Designing a nanobody against a nucleotidyltransferase domain-containing protein

The site on this nucleotidyltransferase domain-containing protein posed a mixed chemical problem. Acidic side chains, which are costly to take out of water without a polar partner, lay beside nonpolar patches on helices and strands, and a nanobody had to accommodate both. Every structure and every effect on binding described here was computed, not measured.

Target sequence: MTNIDTIKTTLTPIFEKYGVKKAVLFGSFAKNTMTEKSDIDLLVDSGLKGLKFIGFTEDIQNAVSRHVDVLDVTHIEKDSGIEKEISRHGKVIFNRTDN

Starting nanobody: EVQLVESGGGLVQPGGSLRLSCAASGFTFDDYNMYWVRQAPGKGLEWVATISSRRGFKYYVDSVKGRFTISRDNAKKSLYLQMNSLRAEDTAVYYCARGGGGGGGGVEFLYDPKYRGQGTLVTVSS

This is the structural model for those sequences.
């Protein structure tokens, strides 16, 4: 079963390639309620727009064996259930330090 | 064989509406992010909207937010774009595209006719 450490290890090179600032898991993986069928839910602060963001999301999808839903921080709708879920249960898996 | 066929384009006046459809076959539709992209005459390809594979997250280029709505019907293997309050700058050939194609990564799938349809023309003119 895929776990958070495996997701982090697999995706970190892609976050670095695209200059992503921060990545947060949410959904079943963040709540530790995932099953063998669970999708990966990812929020990123990417700084990417348009086709560059599309290319990033497709690289993420190709890198893992599960379906991945990817949102950027600029895509979060105000007062959405997603915003609340991330605030309550989100787990940071990548945070680009000023290194 | 992956096939994507767009329809619903046409001539419409500014302020008008159109609903684009994309019929998909030859793959497990539910498993893929789906995209609308467009190409205005003499311009490069522009991303318009995304709907994610599972949770159905929807996001749009800023110029169409509040006017366009992407949707999908997984049972019918169909992708839709509802376009309201159309403007002259929305004139373009609109393509639907499937993610995860070609194995090349990035946006290469948008240039592969197996993963992007042939398009439907939308003309917004008075």

Numbering runs sequentially along each chain and follows no antibody scheme. In the starting model, the binder's CDR2 set R54 against target D39, R55 against target D41 and E85, and S52 against target D69, with its aromatic F57 and Y59 near target L71. The binder's Y35 in CDR1, W47 in the framework, and V107 and F109 in CDR3 covered the target's helical residues L51, I54 and E58. At each step a script applied edits to the parent sequence, meaning the best design so far. Edits always refer to the binder.

Step 1, Y35H/R55I/Y59S, came out about level with the parent sequence in the prediction and was not kept. Histidine preserved the hydrogen bond to target E58. Isoleucine exchanged the arginine's salt bridges for packing against target D69 and L71, while serine touched target I54 in place of the tyrosine's partners F53, L71 and H75. The pose shifted, so new contacts may have offset the losses.

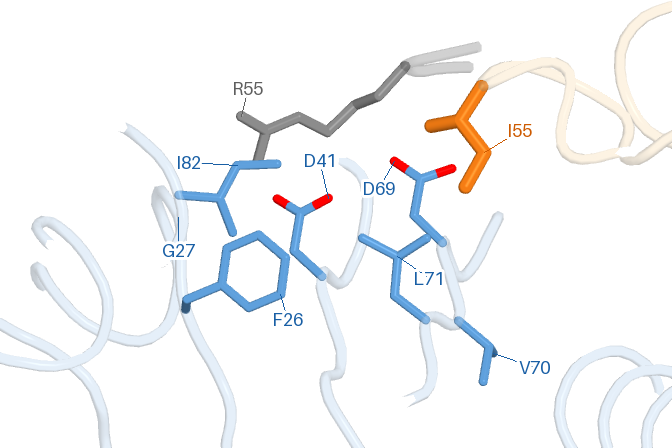
R55I near target D41, D69 and L71, with the old side chain in gray, the new one in orange and target residues in blue. Here and below, any dashes link polar atoms that lie close in one sampled model; the text counts only contacts that most of the models share.

With D31Y/G106V/F109R, step 2 came out behind. Binder position 31 lost its backbone hydrogen bond to target H67, and position 106 lost its own to target D59. The new arginine formed a salt bridge with D59 but gave up the phenylalanine's packing on target I54 and E58, and binder V107 also left the helix. The added charge pair apparently did not make up for these losses.

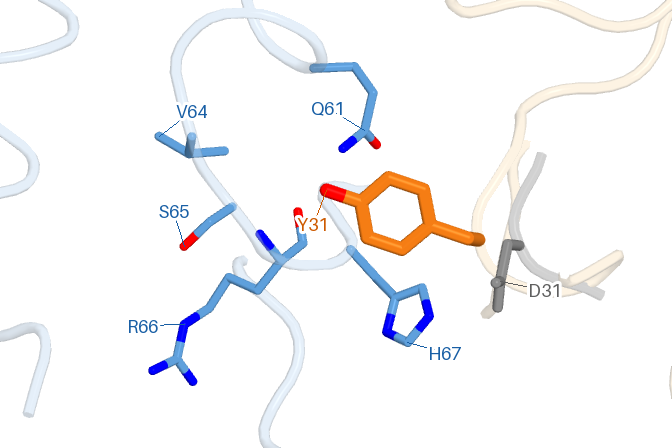
D31Y beside target R66 and H67.

Step 3 made the single CDR2 edit S53G, which came out ahead in the prediction and entered the parent sequence. Serine had only grazed target H67 and D69, whereas glycine made a backbone hydrogen bond to H67. Binder F57 gained contact with target V70, and binder Y59 bonded to the backbone of target D72, although some other contacts with target H67 and L71 were lost. Removing the side chain probably let the loop settle more comfortably against the strand.

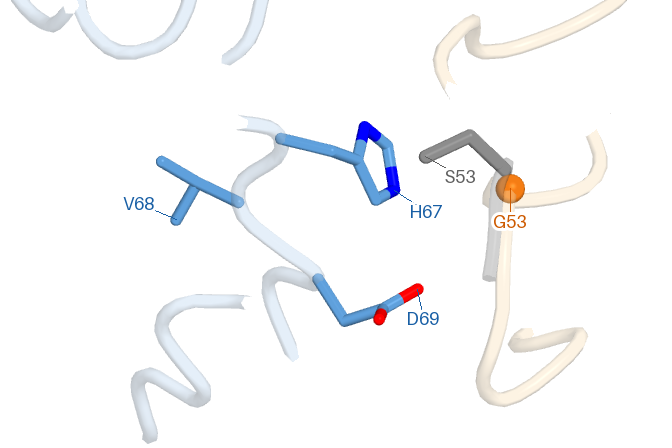
S53G with target H67, V68 and D69.

S52L/F109D/L110M, in step 4, came out far behind. Leucine still rested on target D69 but had no hydroxyl to bond with it, and binder G53 and R54 lost backbone hydrogen bonds to the target. In CDR3, aspartate gave up the phenylalanine's contacts with target I54 and E58, and methionine found no lasting partner. Either loop could have accounted for the drop.

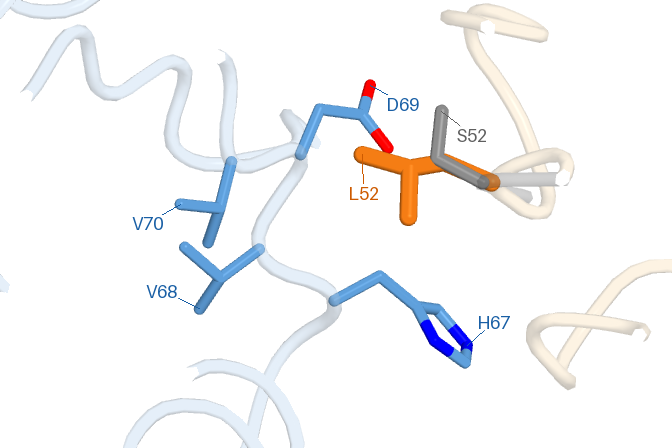
S52L alongside target H67, V68, D69 and V70.

In step 5, Y59L alone put the design behind the parent sequence. Tyrosine had lain against target F53 and H75 while hydrogen bonding to the backbone of target V70 and D72. Leucine touched target L71 and H75 but made no such bonds. In this pose, nonpolar bulk seemed an incomplete substitute for a ring carrying a hydroxyl.

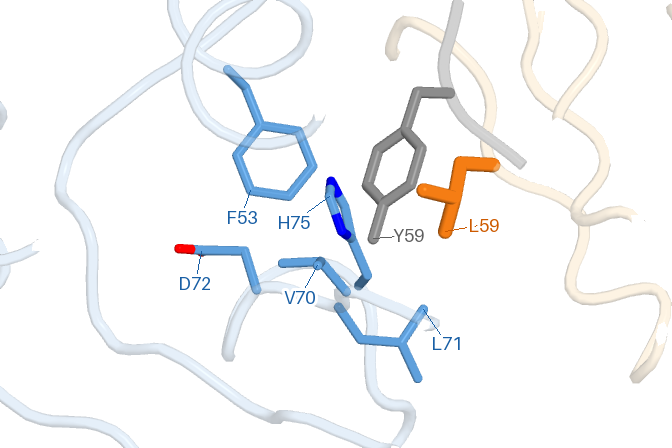
Y59L among target F53, V70, L71, D72 and H75.

Step 6 combined Y35K/S52T/V107T and came out ahead, so all three edits were carried forward. Lysine replaced the tyrosine's hydrogen bond to target E58 with a salt bridge and still lay along target I54. Binder T52 kept the hydrogen bond to target D69, and binder T107 stayed on target L51. Binder T50 and Y59 also gained contact with target I54, as did binder F109 with target L51. The new charge pair was a plausible contributor, but none of these edits was tested alone.

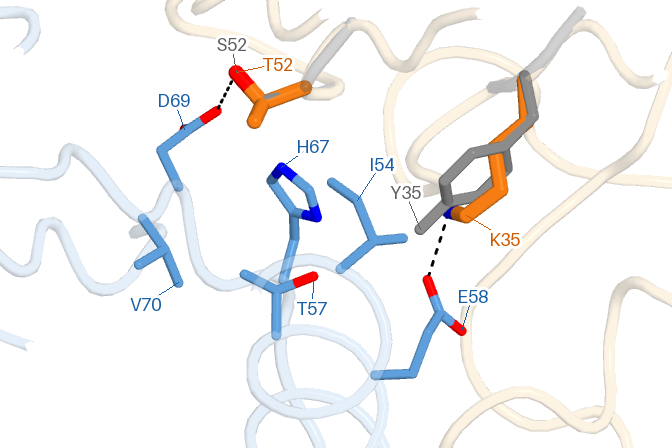
Y35K and S52T with target I54, E58 and D69.

The prediction placed step 7, T52I/F109V, behind the new parent sequence. Isoleucine branches like threonine but lacks its hydroxyl, and it left target D69 for target T57 and V70. Valine, smaller than the phenylalanine it replaced, touched target E58 but no longer reached L51 or I54 on that helix. A polar contact and nonpolar cover were lost together, so their costs could not be separated.

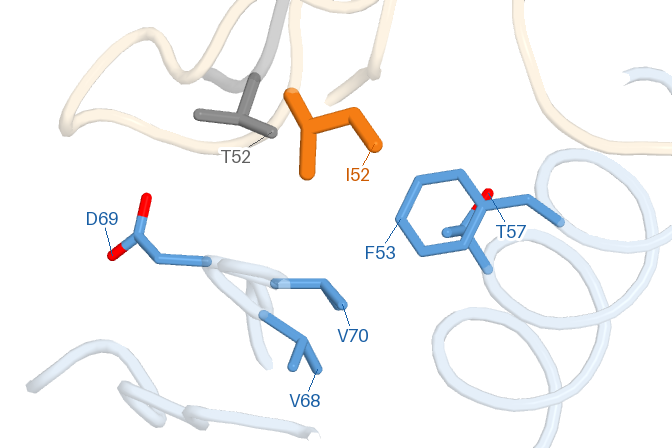
T52I near target T57, D69 and V70.

G99D, the only edit in step 8, came out behind. Glycine at this CDR3 position had made only slight contact with target E58, and aspartate put a negative charge close to it. Binder K35 lost its salt bridge to the same glutamate. Repulsion, perhaps together with crowding from the added side chain, probably outweighed the new CDR1 contacts with target H67 and V68.

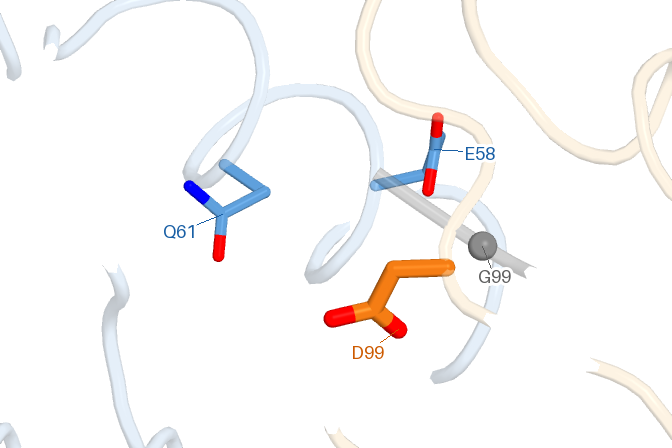
G99D beside target E58 and Q61.

Step 9 introduced D31H/R55N/G99Y and came out far behind in the prediction. The complex could not be modelled reliably, so there were no new contacts to interpret. Asparagine lacked the charge with which binder R55 had paired with target D41 and E85, and tyrosine added bulk near target E58, but these remained only possible causes.

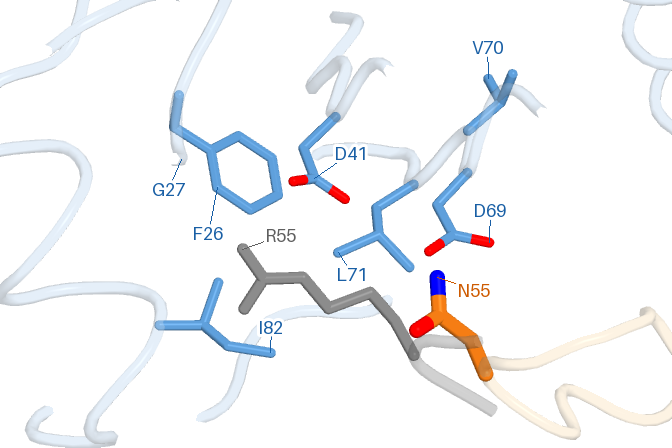
R55N with target F26, D41 and D69.

In step 10, K35Y/G53S restored two starting residues and came out far behind. The salt bridge to target E58 reverted to a hydrogen bond, and serine lost the glycine's backbone bond to target H67. Binder T50 and Y59 also came away from target I54. The result agreed with the earlier gain from glycine alone and suggested a role for the lysine without isolating it.

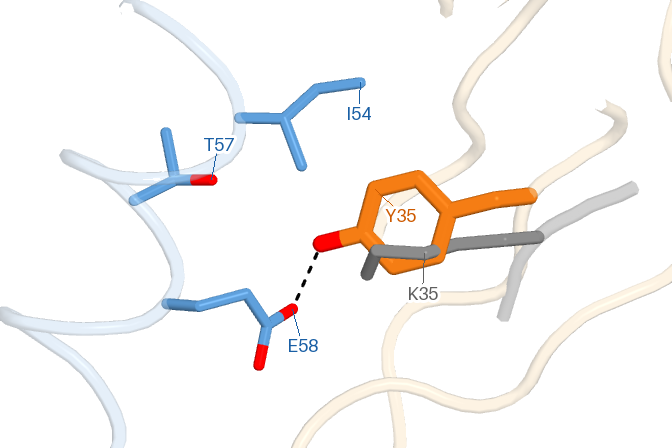
K35Y next to target I54, T57 and E58.

Step 11 changed CDR1 by N33V, and the design came out behind. Asparagine had only brushed target E58, H67 and V68, and valine brushed just V68, so the direct contacts explained little. The effect may have been indirect, since binder K35 lost packing against target E58 and binder W47 lost it against target L51.

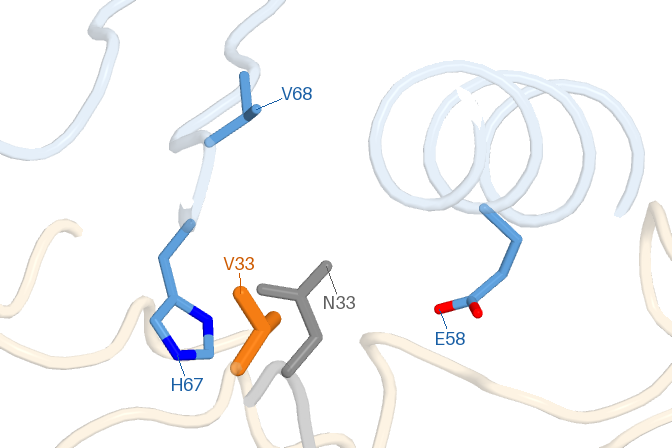
N33V near target E58, H67 and V68.

T50V/T52L/G99E left step 12 far behind the parent sequence. Valine retained little of the threonine's contact with target I54. Leucine lay against target D69 and L71 without the hydrogen bond to D69. Glutamate reached target H67 for a hydrogen bond but also brought its charge near target E58. The missing hydroxyl and the neighbouring acids both echoed earlier setbacks, though their shares here were unknown.

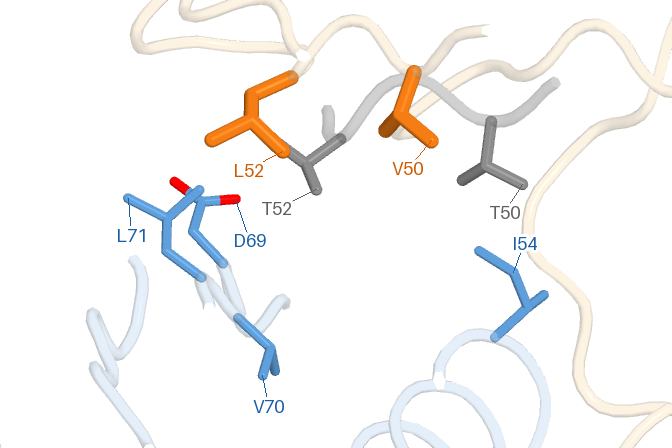
T52L and T50V with target I54, D69, V70 and L71.

For step 13 the edits were G53H/Y59N/G99K, which came out far behind. No dependable placement on the target emerged. Two glycines had acquired large side chains, and the tyrosine that had contacted target F53, I54 and H75 was gone. A positive charge at binder position 99 might have seemed a match for target E58, but it did not rescue this combination.

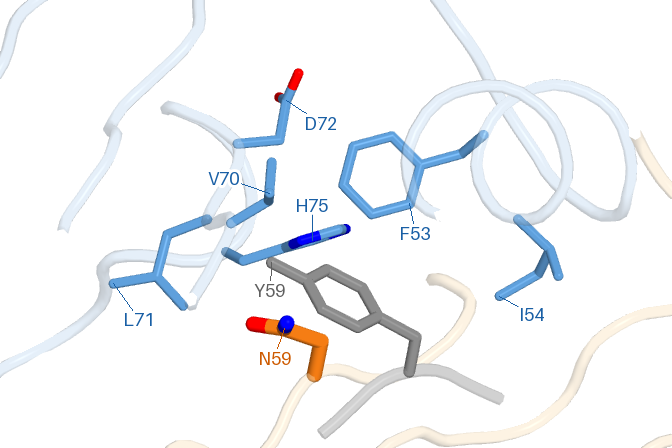
Y59N among target F53, I54, V70, D72 and H75.

Step 14, the single edit T107G, came out far behind in the prediction. Threonine had rested against target L51, as the starting valine had, while glycine only skimmed target N62. Over in CDR2, binder R54 lost its backbone bond to target D69. A small branched side chain here probably both covered the target's leucine and steadied a CDR3 already rich in glycine.

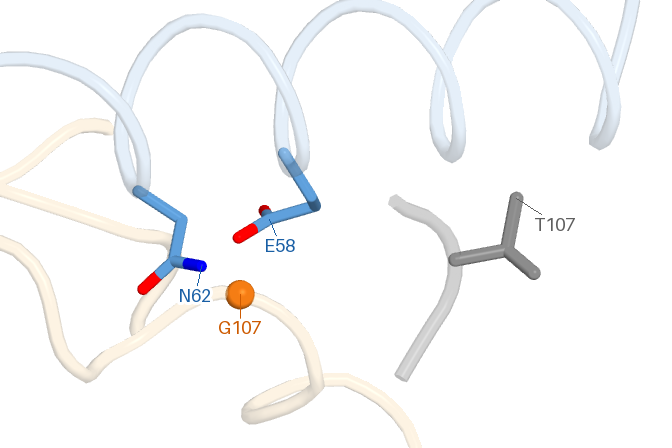
T107G near target E58 and N62, with the old binder laid onto the new pose.

R54H finished about level in step 15, and the parent sequence kept its arginine. Histidine made a hydrogen bond to target D39 in place of the salt bridge, while preserving the packing on target D39 and H67 and the backbone bond to target D69. A polar partner for D39 seemed sufficient, even without a full charge pair.

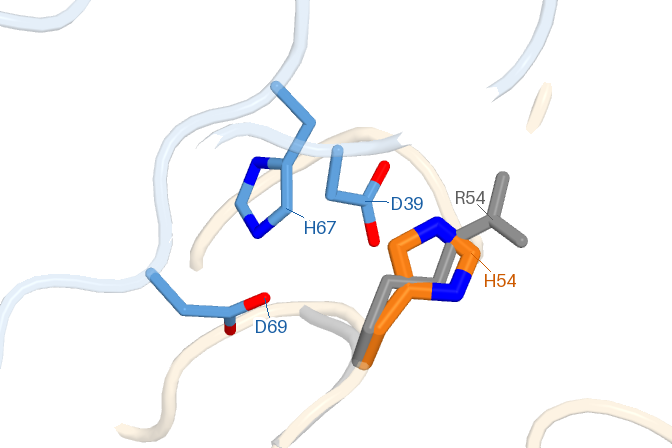
R54H beside target D39, H67 and D69.

Step 16 tried G100N, which came out roughly even with the parent sequence and was not adopted. Both residues hydrogen bonded to target E58 through the backbone. That contact needed no particular side chain, which probably explained why asparagine was tolerated without adding anything.

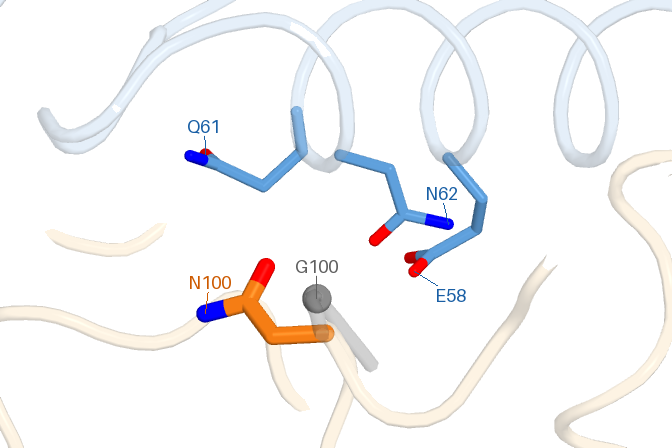
G100N with target E58, Q61 and N62.

With Y32F/G53S/G105N, step 17 came out far behind. Binder positions 32 and 105 had little contact with the target before or after. Serine at binder position 53 made a backbone hydrogen bond to target D69 in place of the glycine's bond to target H67. Earlier steps made the loss of this glycine a likely contributor, but the modest contact changes did not account for the size of the drop.

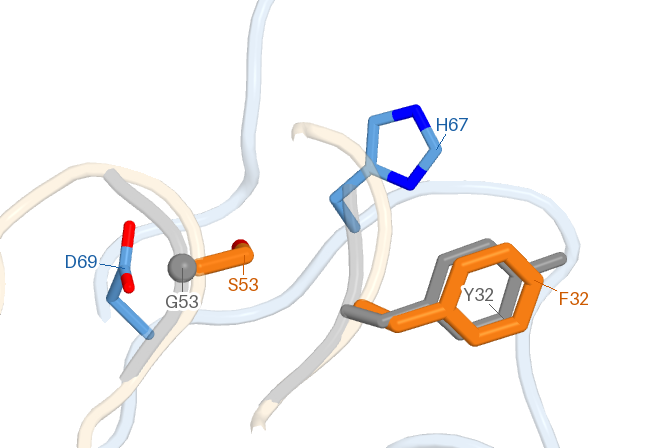
G53S and Y32F near target H67 and D69.

In step 18, D30S/P113E came out ahead in the prediction and was kept. Neither new residue made lasting contact with the target. Binder D30 had only grazed target H67, and in the new model binder D31 no longer sat close to the like charge of target D39. Reduced repulsion at this edge may have helped, but the contacts did not show which edit was responsible.

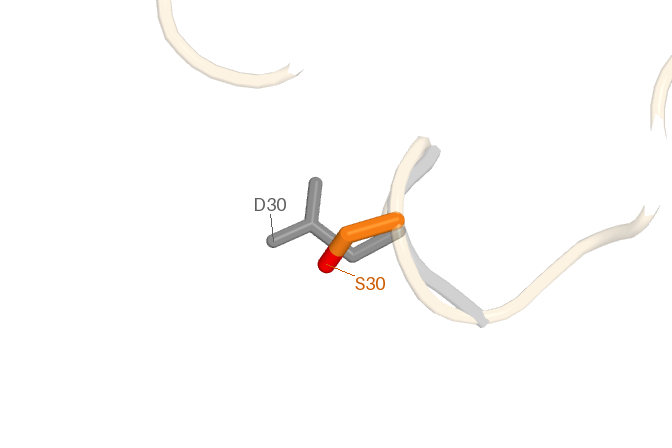
D30S, with no target residue near enough to be drawn.

The best design overall came from step 18 and carried D30S/Y35K/S52T/S53G/V107T/P113E. It came out far ahead of the starting nanobody in the prediction, with a confidently modelled interface.

Final sequence: EVQLVESGGGLVQPGGSLRLSCAASGFTFSDYNMKWVRQAPGKGLEWVATITGRRGFKYYVDSVKGRFTISRDNAKKSLYLQMNSLRAEDTAVYYCARGGGGGGGGTEFLYDEKYRGQGTLVTVSS

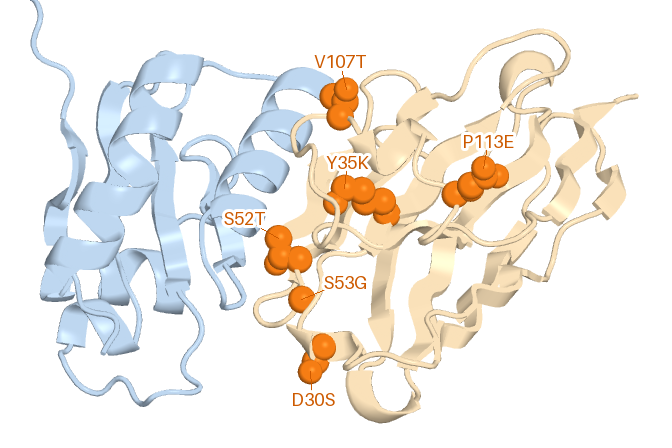
The whole final complex, with the target in pale blue, the binder in pale orange and side chains that differ from the start as orange spheres.

The predictions favored a CDR2 fitted closely to the target stretch from H67 to D72. On the binder, this meant a small hydroxyl side chain at 52 for target D69, glycine at 53, and a polar or positive residue at 54 for target D39. Binder R55 paired with target D41 and E85, and binder Y59 combined ring packing with hydrogen bonds to the target backbone, although one shifted pose did about as well without either. Binder F57 and W47 covered nonpolar patches around target L71 and I54 respectively, but were never edited.

Along the target helix, the favored binder had lysine at 35 opposite target E58, a small branched residue at 107 on target L51, and phenylalanine at 109 across target L51, I54 and E58. Single edits supported the binder's N33, G53, Y59, G99 and T107, while the case for its K35, T52, R55 and F109 rested on combined edits and contacts. For predicted binding, the changes to avoid were an acid near target E58, side chains at binder positions 53 and 99, larger nonpolar residues at binder position 52, and removal of the CDR3 side chains that covered target L51 and I54.